Engineer: A lone proline marks the loop at the edge of an otherwise mostly helical site on our target, a STAS/SEC14 domain-containing protein from a Caldilineaceae bacterium.

The target sequence is MTTIQLQAEVSLADLLQGVQHLDSSSLEQFADEVMLLRAKRRAPSLSTAETDLLREINQGLPESTRLRFRDLKGKRDAATLTPAEHEELLAIIEQVEMRDVERLQALTKLAAIRNVSVRQLMHQLGLLPKHHE

The binder is a nanobody that starts as QVQLQESGGGLVQAGDSLRLSCTTSGSISSNALIGWFRQAPGEEREFGASITRRGYTLYADSVKGRFTISRDNAKNTVYLQMNSLKAEDTAVYYCAAISSFLSRSNLLELYWGQGTQVTVSS

Computed backbone of the complex, before any changes:
Amino acid sequence: MTTIQLQAEVSLADLLQGVQHLDSSSLEQFADEVMLLRAKRRAPSLSTAETDLLREINQGLPESTRLRFRDLKGKRDAATLTPAEHEELLAIIEQVEMRDVERLQALTKLAAIRNVSVRQLMHQLGLLPKHHE
Amino acid sequence: QVQLQESGGGLVQAGDSLRLSCTTSGSISSNALIGWFRQAPGEEREFGASITRRGYTLYADSVKGRFTISRDNAKNTVYLQMNSLKAEDTAVYYCAAISSFLSRSNLLELYWGQGTQVTVSS
């Protein structure tokens, strides 16, 4: 029995072009997986626990929620929020705060595993803003 | 710029209670999640508890049941009530303001207080 396996070489440029066709949900998932792959390459002996923590740290809110948040903040700044939009904005703020608590907990656990400070870990993972503290 | 000031630390006996306060001041560009961390000698800062602006709480397993976090928004103050203190609770306790800008990235901003020493003798 003969099996033939064909592989095409894919350039970085081809990958980037293909990624542009992903819907917003798929693009966010792709970005999260790329970030995880980069982290694994920098620490190739990652355990299952470390991998799960990295996934939790890098999981953001859905793009649609982030875009709605920006839109509602813009309406707040322009004083054009309806009462329903005000309640929606408050609900999204709670989601953001809850996600940040979960991310902080995961960062603390991973920092302990790696024997580094939380701030050092955040720097290693690219989570700190470019401007200083 | 956010500024945080801890107070209420000190020397206590095992089994005692102590209440820490964290007063915030300055302008904040977004709502801040306030947390308490602690750092024992030779160790990294460890998460203890956090509270959202609207009062939702999260506790580390090591302090759950013994510590209670609360806030008084009119006074811009977050409290950590520590009951049944043990020698292993000896640490510098820091409050932190945690701010997220999740619109396009996973960035977090941390603003730390100076810390307050808690020492529990047996």

Analyst: Every outcome here is a prediction, drawn from computed structures of the two proteins together rather than from measurements. Numbering is sequential along each chain, with no antibody scheme. Each design is compared with the baseline, the best so far.

Engineer: What does S100→G do in the binder's CDR3?

Analyst: It ranks about the same, so the baseline stays. Serine hydrogen-bonds to the target's D100, and glycine reaches the same residue through its backbone, which may make the hydroxyl dispensable.

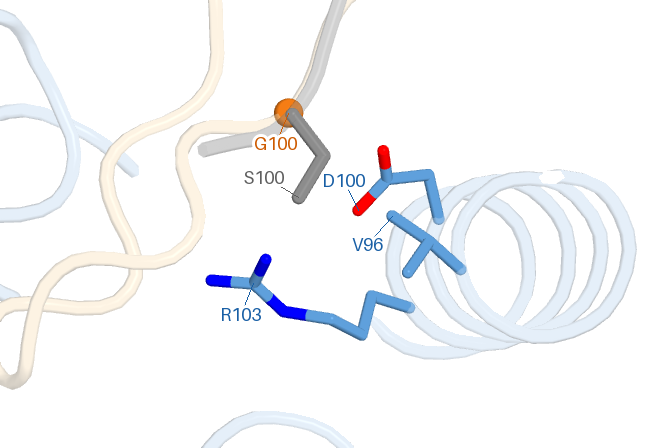
S100→G is shown with the old side chain in gray, the new residue in orange and target V96, D100 and R103 in blue. Here and below, any dashes link polar atoms that lie close in one sampled model; the text counts only contacts that most of the models share.

Engineer: How about S50→R and R54→S in CDR2, with I98→E and L102→M in CDR3?

Analyst: That design ranks lower. In the baseline, binder R54 rests against target E94, binder I98 against target L104, and binder L102 against target L61 and V96. The edited binder cannot be placed reliably, so its contacts are unknown. New charges near the target's nonpolar V101 and L104 could be costly, but no single edit can be blamed.

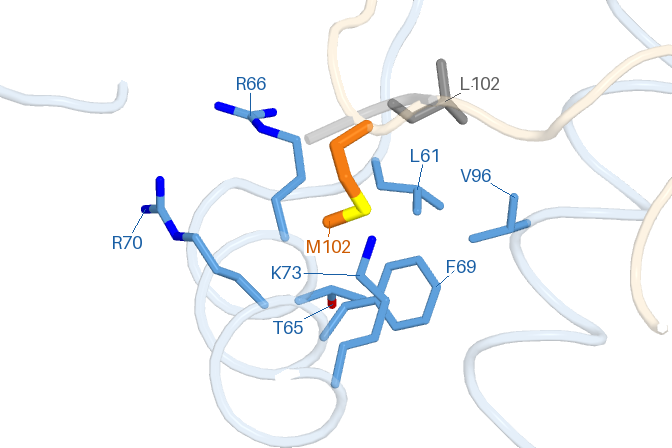
L102→M is shown with target L61, F69, K73 and V96.

Engineer: And L107→F in CDR3?

Analyst: The predicted effect is neutral. Leucine lies against L127 and P129 in the target's loop, while phenylalanine meets G126 and L127. The ring seems to trade one patch of loop for another.

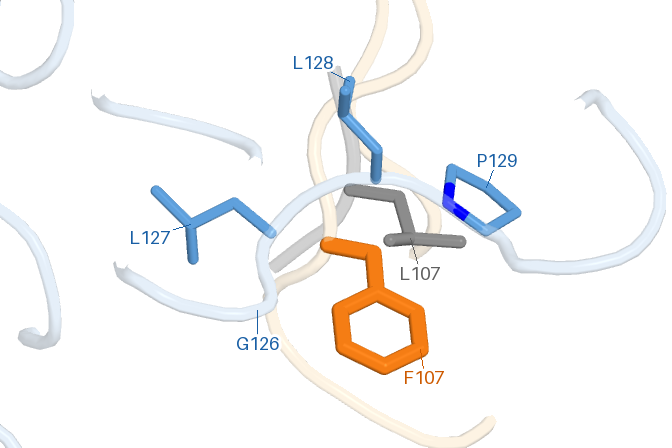
L107→F is shown beside the target loop from G126 to P129.

Engineer: What about its neighbor, N106→R?

Analyst: The ranking hardly moves. Both residues make a backbone hydrogen bond to target R103. Arginine adds a hydrogen bond to target N58, but some packing on target V101 and L61 disappears elsewhere, perhaps offsetting it.

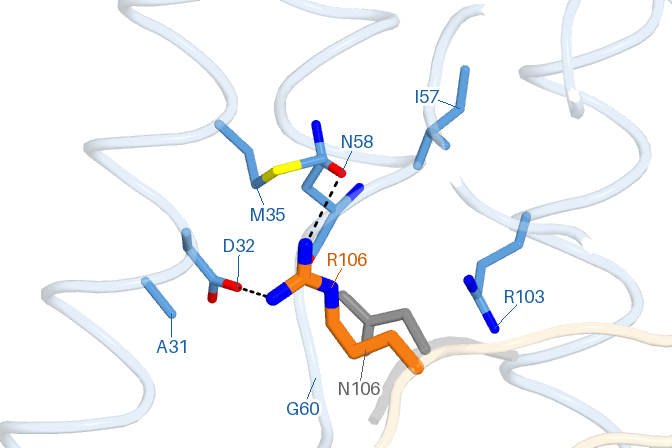
N106→R is shown with target M35, N58 and R103.

Engineer: Suppose L33→Q in CDR1 comes with S100→K, S103→T and L110→Y in CDR3.

Analyst: Together they rank level with the baseline. Glutamine hydrogen-bonds to the backbone of target E97. Tyrosine does so with target R119 and extends the packing from target M122 to L104 and V118. However, the serines' hydrogen bonds to target D100 and R70 vanish, so gains and losses may cancel.

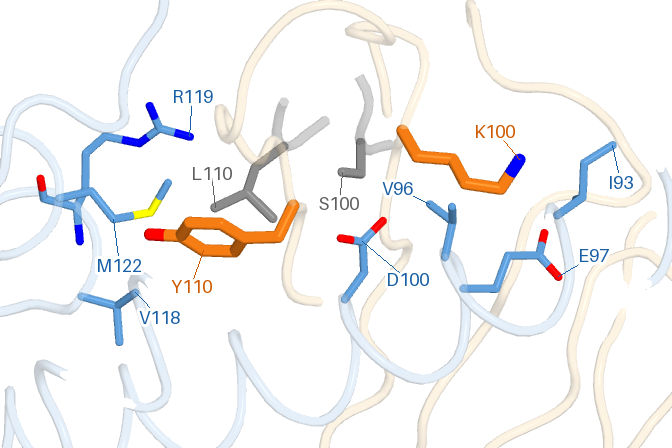
L110→Y and S100→K are shown with target V96, D100, V118, R119 and M122.

Engineer: Does L58→I in CDR2 change anything?

Analyst: Its rank is essentially unchanged, and the starting design remains the baseline. Isoleucine keeps leucine's contact with target V101 and gives up the one with Q105, which suggests some tolerance for side-chain shape here.

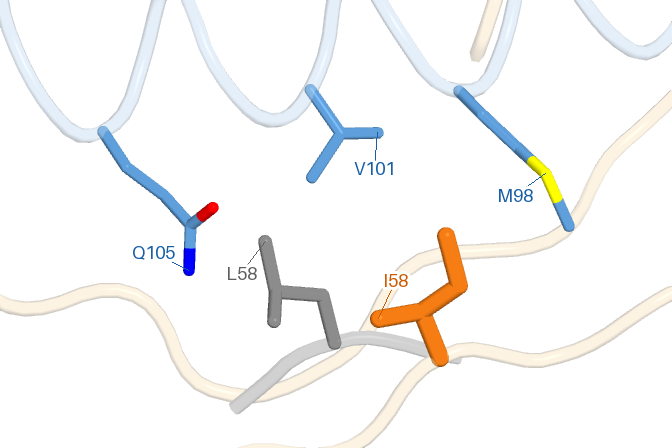
L58→I is shown with target M98, V101 and Q105.

Engineer: What happens with Y56→R, also in CDR2?

Analyst: It ranks far higher and becomes the baseline. Tyrosine leans on target M98. Arginine keeps that contact and also lies along target E94, forming a salt bridge with it. Other packing rearranges around target V101, but the likely explanation is that arginine suits this mixed surface, offering a hydrocarbon stem to the methionine and a positive tip to the glutamate.

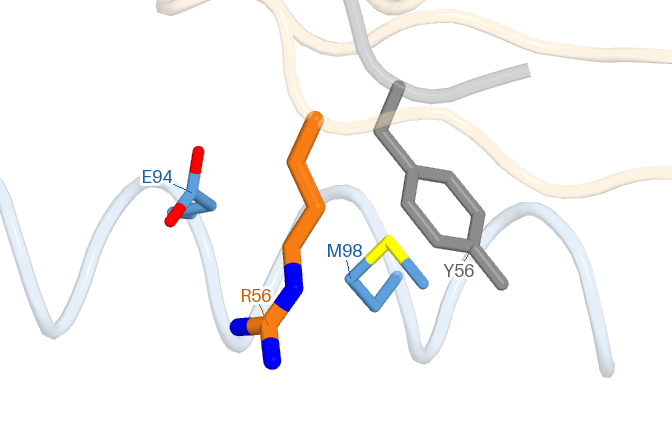
Y56→R is shown with target E94 and M98.

Engineer: On that baseline, what does L107→Q do?

Analyst: It makes no appreciable difference and is not kept. Contact shifts from target L127 and P129 to L128 and P129. A polar side chain can apparently lie along this loop about as well as leucine.

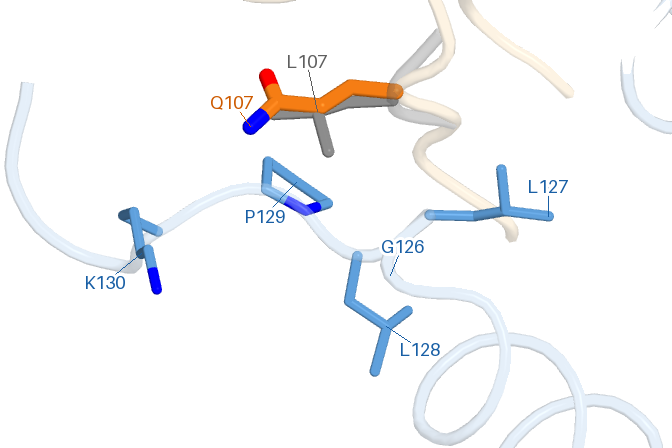
L107→Q is shown with target L127, L128 and P129.

Engineer: And L33→T in CDR1?

Analyst: The predicted effect is positive, so the edit is carried forward. Leucine presses against target E97 and V101, whereas threonine only grazes them, and a salt bridge from binder R54 to target E94 is lost. These contacts don't explain the gain, though a smaller, more polar residue might be easier to accommodate beside a glutamate.

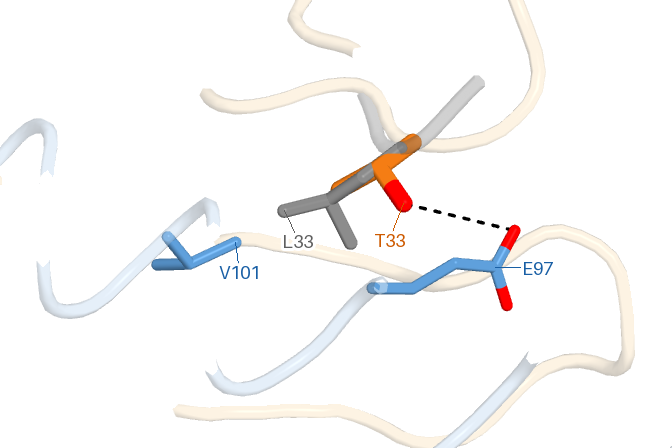
L33→T is shown with target E97 and V101.

Engineer: How does I28→L in CDR1 fare with N106→Y, E109→N and L110→V in CDR3?

Analyst: This design ranks higher, and all four edits enter the baseline. Binder position 28 has no consistent target contact either way. Tyrosine retains the backbone hydrogen bond to target R103, and valine retains the packing on target L104 and M122. Asparagine hydrogen-bonds to target R119, where glutamate only brushes target P129. That bond is the visible change, but the credit belongs to the group.

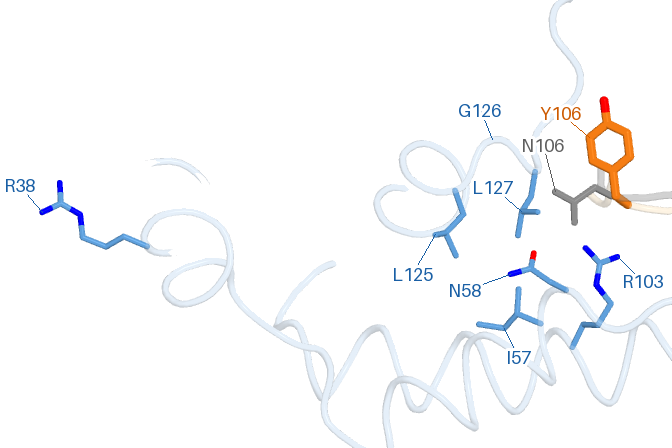
N106→Y is shown with target N58, R103 and L127.

Engineer: What about T52→R in CDR2?

Analyst: The predicted effect is strongly negative. Threonine hydrogen-bonds to target E94 and nestles among E94, E97 and M98. Arginine keeps only the E97 contact. Binder R56 also loses target M98, and binder L102 loses target K73 and I93. The long side chain probably fits poorly in this close space, despite the acidic neighbors.

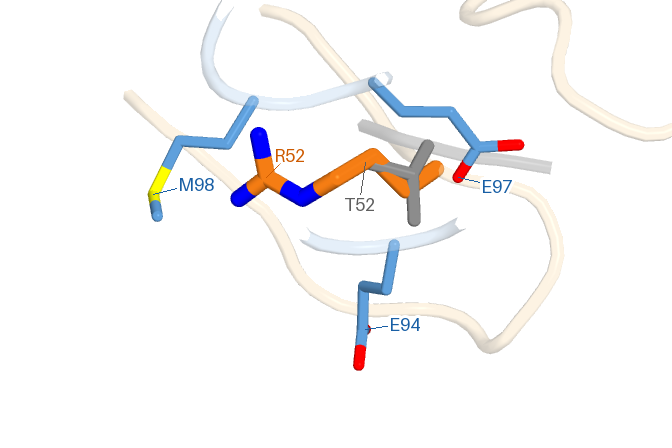
T52→R is shown with target E94, E97 and M98.

Engineer: Take T33→H, T57→D, F101→H and L107→N, spread across the CDRs.

Analyst: The combination ranks lower. Histidine at binder position 33 makes fuller contact with target E97 and V101, while position 57 loses a faint touch on target M98. In CDR3, position 101 lets go of target P129 and position 107 of target L127. Reduced nonpolar cover on the target loop is a plausible cause, though the edits aren't separated.

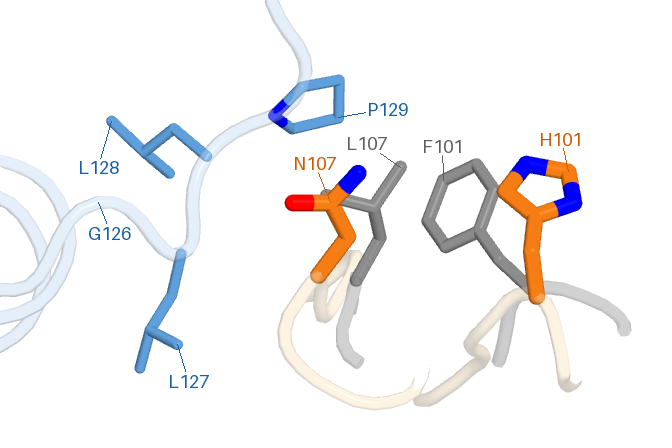
L107→N and F101→H are shown beside target G126 through P129.

Engineer: What comes of R54→G and R56→F with L107→Q and N109→E?

Analyst: They rank far lower. In the baseline, binder R54 forms a salt bridge with target E87 and rests on L90, while glycine offers just a backbone hydrogen bond to target E94. Phenylalanine keeps target E94 but loses M98, glutamine loses target L127, and glutamate lacks the bond to target R119. Since L107→Q alone is neutral on an earlier baseline, suspicion falls more on removing the arginines from an acidic surface.

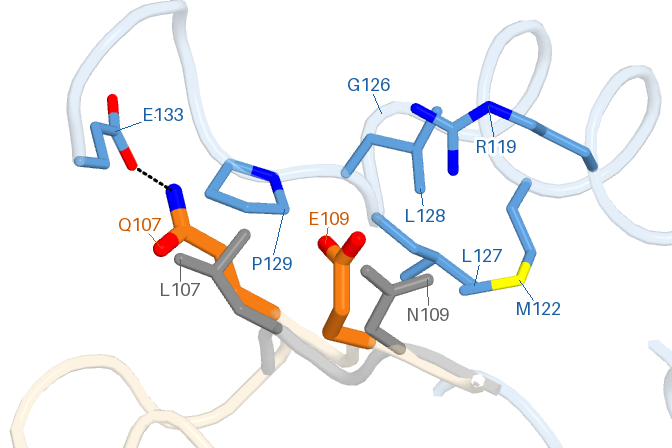
L107→Q and N109→E are shown with target R119, L127, L128 and P129.

Engineer: And T52→S, R54→M, G55→P and R56→L, all within CDR2?

Analyst: The predicted effect is large and negative. Serine touches target E97 but lacks threonine's hydrogen bond to E94. Methionine meets target L90 and I93 but cannot replace the salt bridge to E87. Proline makes no lasting contact, and leucine loses target M98. Lost polar pairing probably matters, and proline may also constrain the turn.

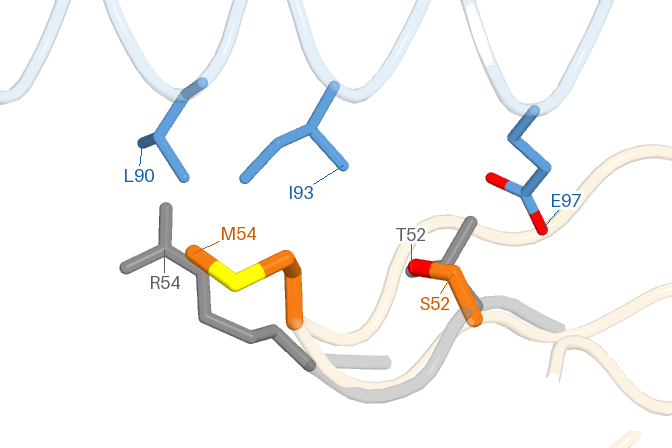
R54→M and T52→S are shown with target L90, I93 and E97, with the old binder laid onto the new pose.

Engineer: What does N109→E do by itself?

Analyst: It ranks on a par with the baseline, so asparagine stays. The hydrogen bond to target R119 becomes a salt bridge. This suggests that binder position 109 alone explains neither the gain of the group containing E109→N nor the drop of the group containing N109→E.

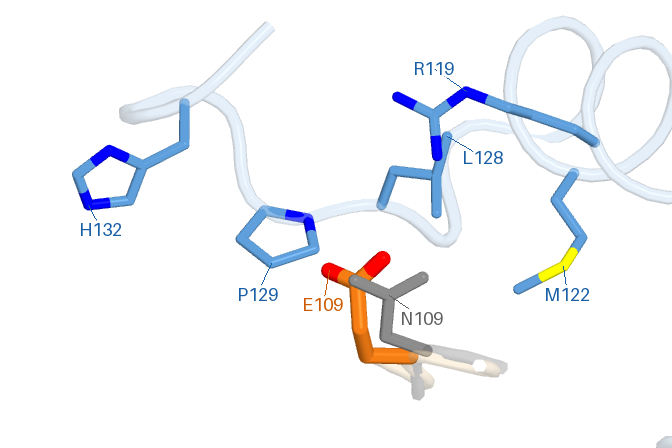
N109→E is shown with target R119, M122 and P129.

Engineer: How about S50→F in CDR2 with S103→W, L108→N and V110→E in CDR3?

Analyst: That design ranks far below the baseline. Binder L108 sits against target D100 and M122 and pairs backbone to backbone with target L127, while binder V110 covers target L104 and M122. Their polar replacements hold no stable contact, and the binder shifts. Phenylalanine reaches target M98 as well as V101, and tryptophan meets target M122 and L127, apparently without compensating. Lost hydrophobic anchoring, added bulk or both could be responsible.

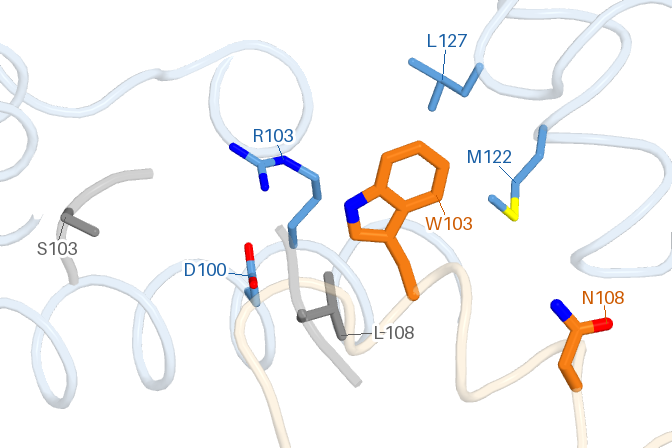
L108→N and S103→W are shown with target D100, R103, M122 and L127, with the old binder laid onto the new pose.

Engineer: Which design is best overall?

Analyst: The one carrying I28→L, L33→T, Y56→R, N106→Y, E109→N and L110→V. It ranks far higher than the start, and its interface is predicted with confidence.

Its sequence is QVQLQESGGGLVQAGDSLRLSCTTSGSLSSNATIGWFRQAPGEEREFGASITRRGRTLYADSVKGRFTISRDNAKNTVYLQMNSLKAEDTAVYYCAAISSFLSRSYLLNVYWGQGTQVTVSS

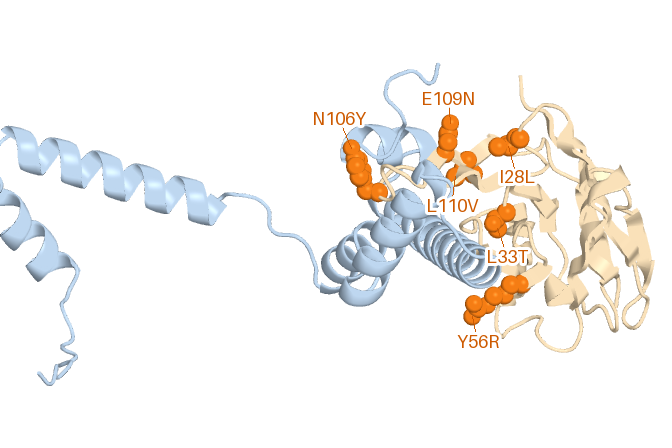
The whole final complex is shown with the target in pale blue, the binder in pale orange and the side chains that differ from the start as orange spheres.

Engineer: So what does this target want from a binder?

Analyst: The predictions favor a CDR2 that matches the target's acidic helix around E87, E94 and E97. Arginine at binder position 56 has the clearest support, although in the final model it lies on target E94 and M98 without its earlier salt bridge. Binder position 52 favors compact, hydrogen-bonding threonine over arginine, so the placement of charge matters. Binder R54 pairs with target E87, but its support comes only from grouped edits. In CDR1, threonine is preferred to leucine at position 33.

The models also favor a nonpolar CDR3 face, with binder L108 and V110 against target M122, binder F101 against target P129, and binder L102 against target F69 and I93. Binder I98 and the framework's F37, F47 and W112 cover the target patch around V101 and L104, while backbone hydrogen bonds tie CDR3 to target R103 and L127. Binder positions 58, 100, 106, 107 and 109 tolerate the single edits described. The changes to avoid are arginine at position 52, combinations that strip the CDR2 arginines, and combinations that turn CDR3's hydrophobic contacts polar.